# Nanobody design review: a Caulobacteraceae BLUF domain protein

The starting design is a 121-residue nanobody, modelled against one edge of a BLUF domain-containing protein from Caulobacteraceae.

Target: MRTEVGGLEQLIYISVAKGRAESAMQMSDILDQARPNNARDGVTGALTAVNGRFLQIIEGPAARLDDLLARLAEDERHRDLEILERRQVLGRTFADWDMVSPRLMPAEVNKLAVLLDEDRRDLDAYAPVFLDALARQSAVLDDSRSPSSSLPEGGASRSDGAGGASK

Starting nanobody: QVQLVETGGGSVQAGDSLTLSCAASERLSSNYLVGWYRQVPGKEREPVAALDLGDGDTNYADSVEGRFTISRDNAKNTMYLRMSSLKPEDTAVYYCAAQDVAGNVLRRLYWGQGTQVTVSS

Numbering is sequential along each chain, rather than by antibody convention. The nanobody's CDR2 and framework Pro47 lie along the target's N-terminal loop, Met1 to Gly7. CDR3 follows the target's strand and loop from Arg87 to Thr93, and reaches the helical residues Asp124, Ala127 and Pro128.

Every structure and outcome here comes from prediction, not from experiment. Each step mutates the nanobody and is compared with the current lead, the best design up to that point.

## 1. Q99I

Gln99, in CDR3, rests against target Val89 and hydrogen-bonds to the Leu90 backbone. With isoleucine, computed binding goes down sharply. No reliable pose emerges, perhaps because a hydrocarbon side chain cannot supply that bond.

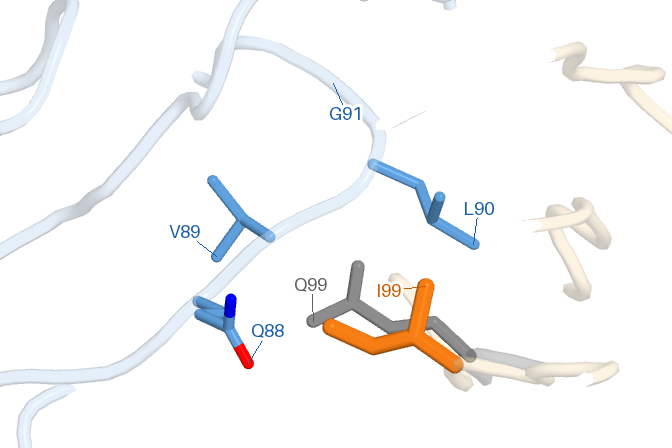
Q99I beside target Gln88 to Gly91, with the old side chain gray, the new one orange and target residues blue. The close-ups each come from a single predicted structure, whose polar contacts are dashed; the discussion ignores those that don't recur across predictions.

## 2. Q99F

Phenylalanine replaces the same glutamine beside target Val89 and Leu90. It comes out far behind in the prediction. The pose is again uncertain, suggesting that extra hydrophobic surface cannot substitute for the amide.

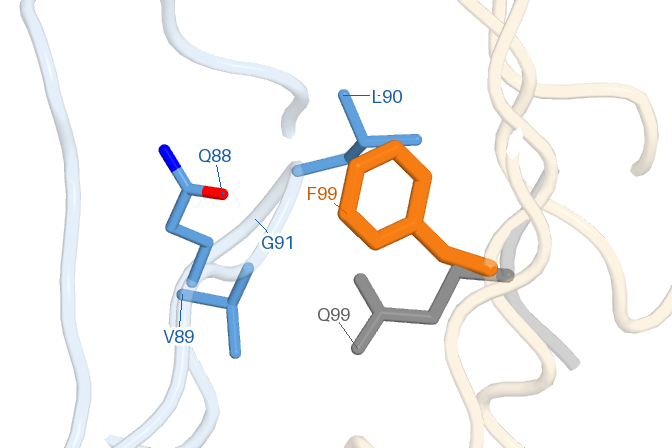
Q99F with target Gln88 to Gly91.

## 3. Y32W and V101Y

Tyr32, in CDR1, has no lasting target contact, while Val101, in CDR3, leans on target Met1. The pair comes out ahead in the prediction and becomes the current lead.

Trp32 stays off the target, Tyr101 keeps the Met1 contact, and the nanobody's Asn104 engages target Thr93 more fully and reaches Leu131. The larger rings may settle the loops, but neither mutation can be credited alone.

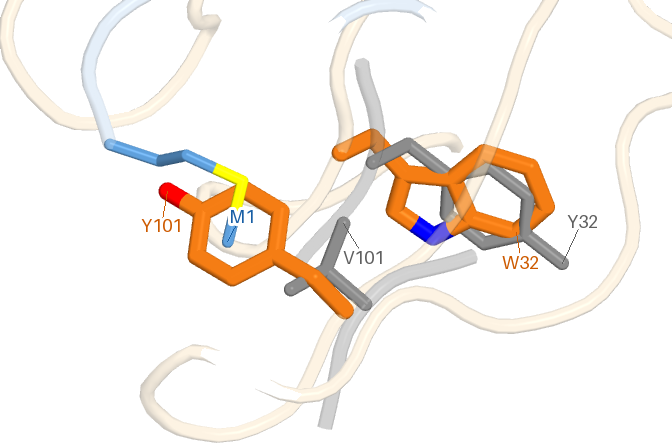
V101Y and Y32W with target Met1.

## 4. L106F

Leu106, in CDR3, nestles among target Met1, Val89, Gly91 and Arg92, with its backbone bonded to Arg87. Phenylalanine sends computed binding steeply down. It keeps those contacts except Met1, so the rigid ring may fit poorly, though the contacts hardly explain so large a loss.

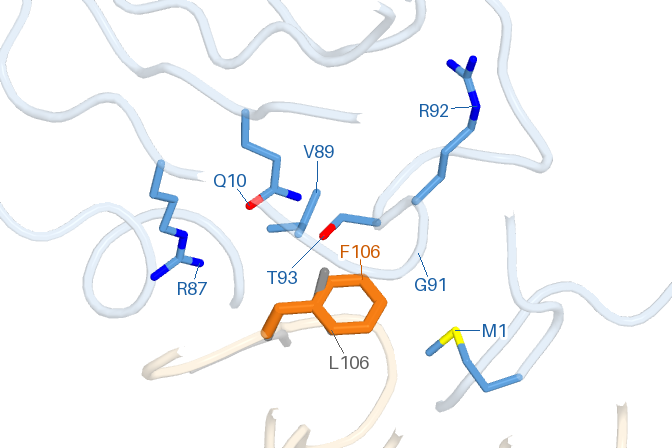
L106F with target Met1, Arg87, Val89, Gly91 and Arg92.

## 5. L106E

Glutamate replaces that leucine in its niche beside target Val89 and Gly91. The prediction is about level, and the current lead stays.

Glu106 sits near target Asp124, a like charge, while CDR1 gains contacts with target Arg2 and Thr3 and CDR2 loses hydrogen bonds. The rearrangement may offset the cost of leaving the niche.

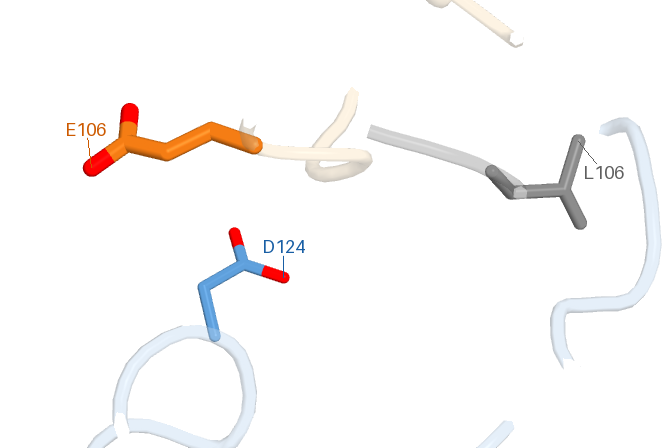
L106E with target Asp124.

## 6. Q99W

Tryptophan takes the place of Gln99, the partner of target Val89 and the Leu90 backbone. Computed binding goes far down, and the model finds no dependable placement. Although tryptophan can donate a hydrogen bond, its bulky ring probably cannot reproduce glutamine's geometry.

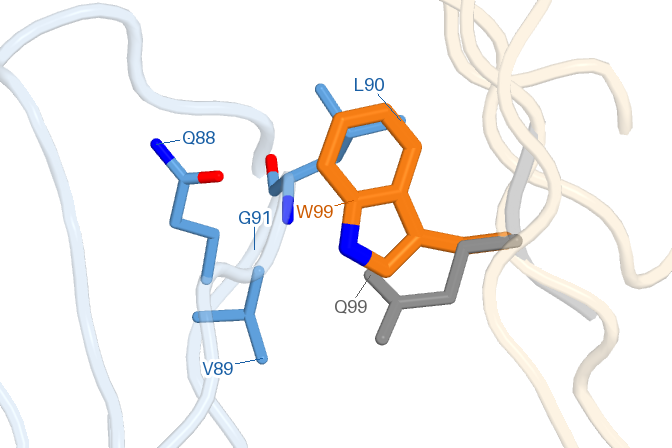
Q99W with target Gln88 to Gly91.

## 7. A102E

Ala102, in CDR3, makes no consistent contact with the target. Computed binding goes up with glutamate, and this variant takes over as the current lead.

Glu102 also stays clear of the target, but the nanobody's Arg107 now forms a salt bridge with target Asp124. The benefit seems indirect, possibly through a change in CDR3's shape.

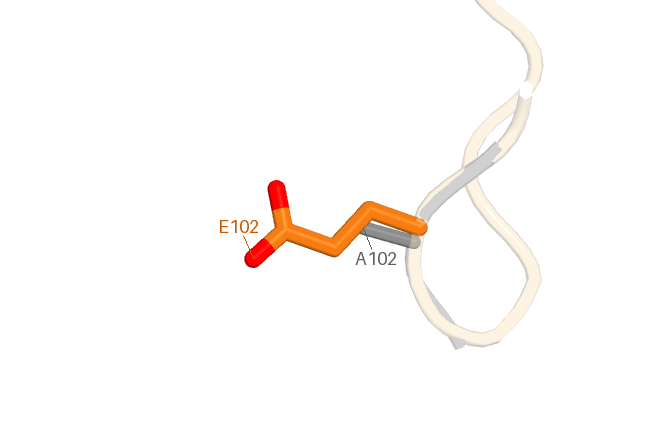
A102E, with no target residue near enough to draw.

## 8. T58I and N104I

Thr58, in CDR2, only grazes target Thr3. Asn104, in CDR3, hydrogen-bonds with target Thr93 and touches Leu131. The double mutant comes out far behind in the prediction.

Ile58 remains peripheral. Ile104 adds a Met1 contact but loses the side-chain bond to the Thr93 backbone, and the nanobody's Arg107 loses its salt bridge. Those polar losses are plausible causes, though neither mutation is tested alone.

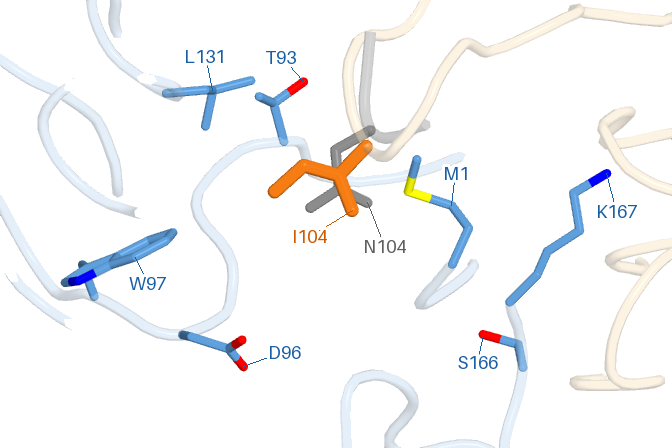
N104I with target Met1, Thr93 and Leu131.

## 9. D52M and L106S

Asp52, in CDR2, hydrogen-bonds to the backbone of target Met1. Leu106 contacts target Met1, Val89 and Gly91, and bonds to Arg87 through its backbone. Together, the mutations bring computed binding down.

Met52 disengages, and the nanobody's Asp57 loses its bonds to target Thr3. Ser106 keeps Arg87 and Val89 and hydrogen-bonds to the Gly91 backbone. A looser hold on the N-terminus may be responsible, but either mutation could contribute.

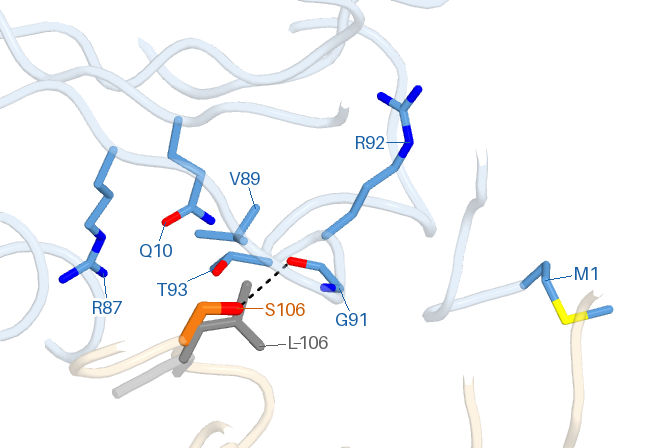
L106S with target Met1, Arg87, Val89 and Gly91.

## 10. R107V

Arg107, in CDR3, forms the salt bridge with target Asp124. Valine comes out a long way behind in the prediction. Its backbone bonds to target Arg87, and contacts around the N-terminus reshuffle. A short, neutral side chain cannot pair with Asp124, which likely accounts for the drop.

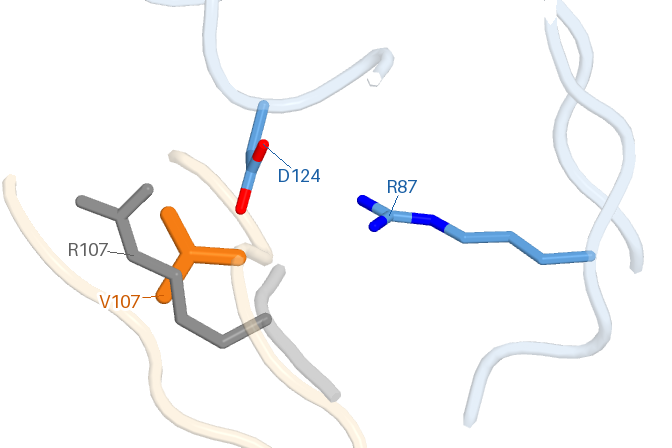
R107V with target Arg87 and Asp124.

## 11. L109P

Leu109, late in CDR3, lies against target Gln88 and Leu90. Proline comes out ahead in the prediction and is carried into the current lead.

Pro109 only brushes target Arg87 and Gln88. Meanwhile, the nanobody's Tyr37 gains Gln88, and its Leu33 trades target Met1 for Arg2 and Thr3. Proline may stiffen the loop and let the framework settle against the strand.

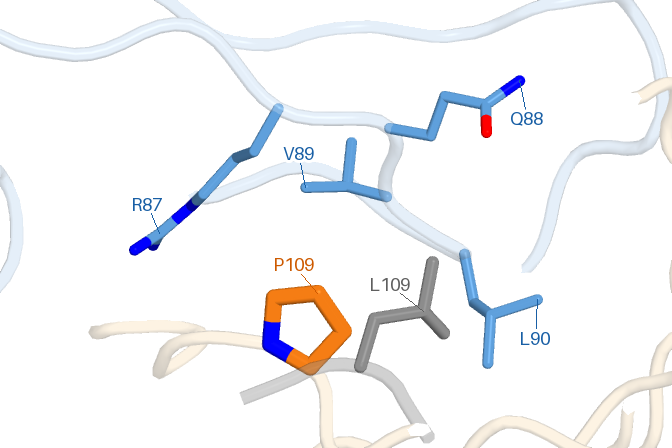
L109P with target Arg87 to Leu90.

## 12. L106E

Leu106 now touches target Gly91, with backbone bonds to Arg87 and Thr93. In this setting, glutamate drives computed binding far down.

Glu106 gives up those contacts and merely skims target Asp124, while the nanobody's Tyr101 loses its bond to target Arg92. Unlike in step 5, rearrangement apparently fails to compensate, so tolerance of a mutation can depend on the surrounding design.

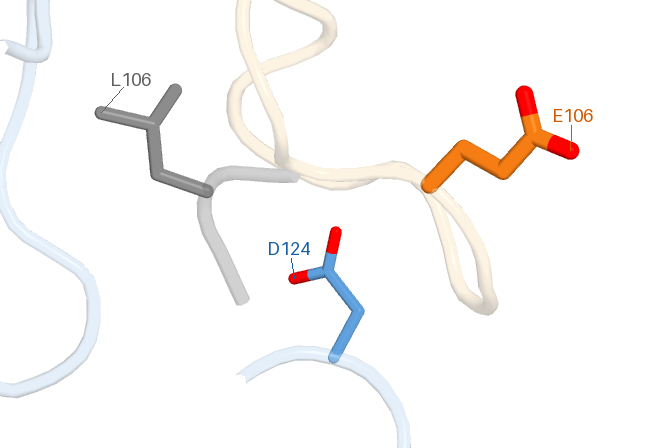
L106E with target Asp124.

## 13. Q99F

In the current lead, Gln99 still meets target Val89 and bonds to the Leu90 backbone. Phenylalanine again comes out far behind in the prediction, without a trustworthy pose. The apparent need for glutamine's slim, polar side chain persists despite the accumulated mutations.

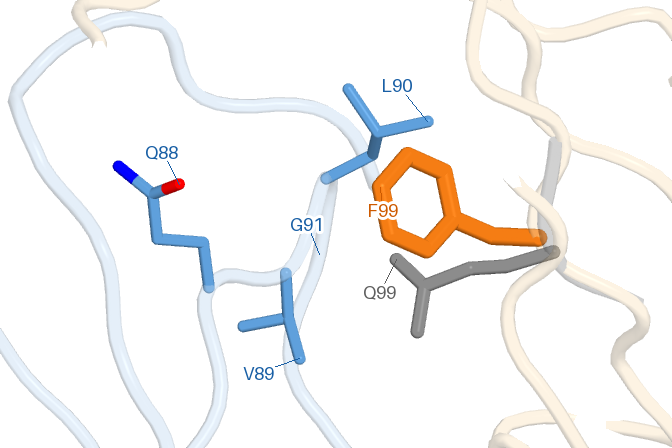
Q99F with target Gln88 to Gly91.

## 14. A50L

Ala50, in CDR2, sits against target Thr3. Computed binding goes down with leucine.

Leu50 touches target Thr3, Glu4, Val5 and Leu90, but the nanobody's Leu33 loses target Arg2 and its Tyr37 loses Gln88. The added bulk probably displaces its neighbors' contacts: touching more residues does not guarantee a better fit.

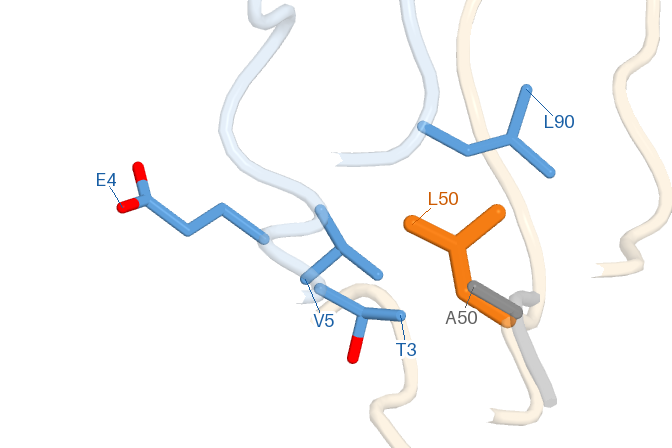
A50L with target Thr3, Glu4, Val5 and Leu90.

## 15. R108P

Arg108, in CDR3, hydrogen-bonds to target Asp124 through its backbone. The proline variant comes out far behind in the prediction.

Pro108 touches Asp124 without that bond, and the neighboring Arg107 loses its Asp124 contact. Proline has no backbone NH to donate, which may explain why it suits position 109 but not 108.

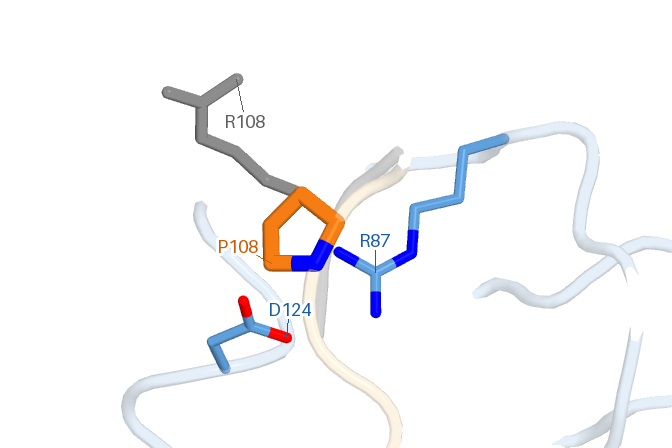
R108P with target Arg87 and Asp124.

## 16. V34I

Val34, in CDR1, makes only glancing contact with target Leu90. Computed binding is essentially unchanged with isoleucine, so valine stays. Ile34 is equally peripheral, and its extra carbon seems to find nothing useful to touch.

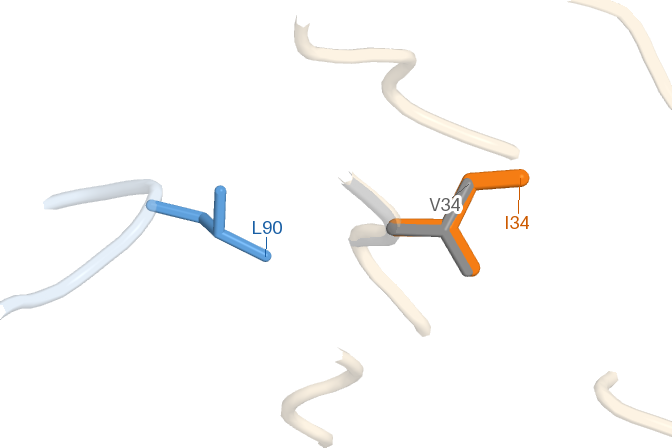
V34I with target Leu90.

## 17. D52N

Asp52 now forms a salt bridge with target Arg2. Asparagine comes out about even in the prediction and is not adopted.

Asn52 hydrogen-bonds to the target Met1 backbone instead, and several nearby contacts with Met1 and Arg2 disappear. The charge appears dispensable when another polar contact is available.

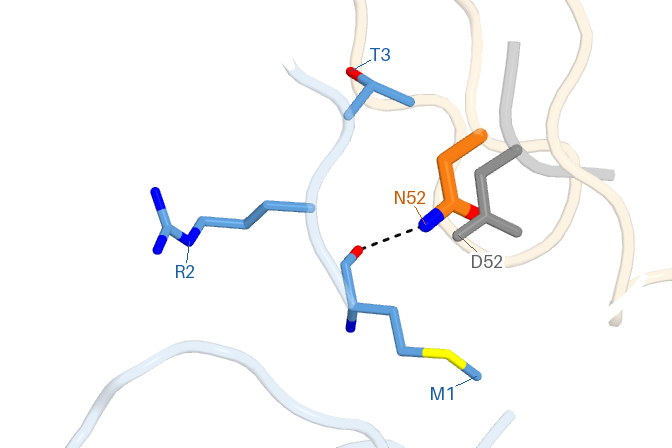
D52N with target Met1, Arg2 and Thr3.

## What this target wants from a binder

The best design is the lead from step 11, carrying Y32W, V101Y, A102E and L109P. It comes out far ahead of the start in the prediction, with a confidently modelled interface.

Final nanobody: QVQLVETGGGSVQAGDSLTLSCAASERLSSNWLVGWYRQVPGKEREPVAALDLGDGDTNYADSVEGRFTISRDNAKNTMYLRMSSLKPEDTAVYYCAAQDYEGNVLRRPYWGQGTQVTVSS

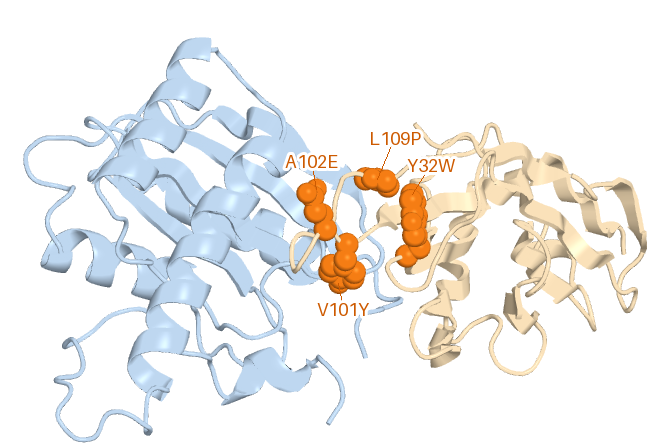
The final complex, with the target pale blue, the nanobody pale orange and its mutated side chains as orange spheres.

The predictions favor a binder that follows the target's Arg87 to Thr93 segment with well-placed hydrogen bonds. The clearest preference is for Gln99 against the target Leu90 backbone. Leucine is the safest choice at nanobody position 106, and Tyr101, introduced together with Trp32, bonds to the target Arg92 backbone. The nanobody's Leu33 and Tyr37 cover target Leu90, although neither was varied.

At the target's helix, the predictions favor Arg107 and an intact backbone NH at 108, both facing Asp124, with the nanobody's Val105 against target Ala127, Pro128 and Leu131. Along the N-terminal loop, they favor a small residue at nanobody position 50 and accept aspartate or asparagine at 52. Glu102 and Pro109 appear to help indirectly.

They disfavor hydrophobic replacements at 99 or 107, extra bulk at 50 or 106, and proline at 108, while glutamate at 106 is unreliable.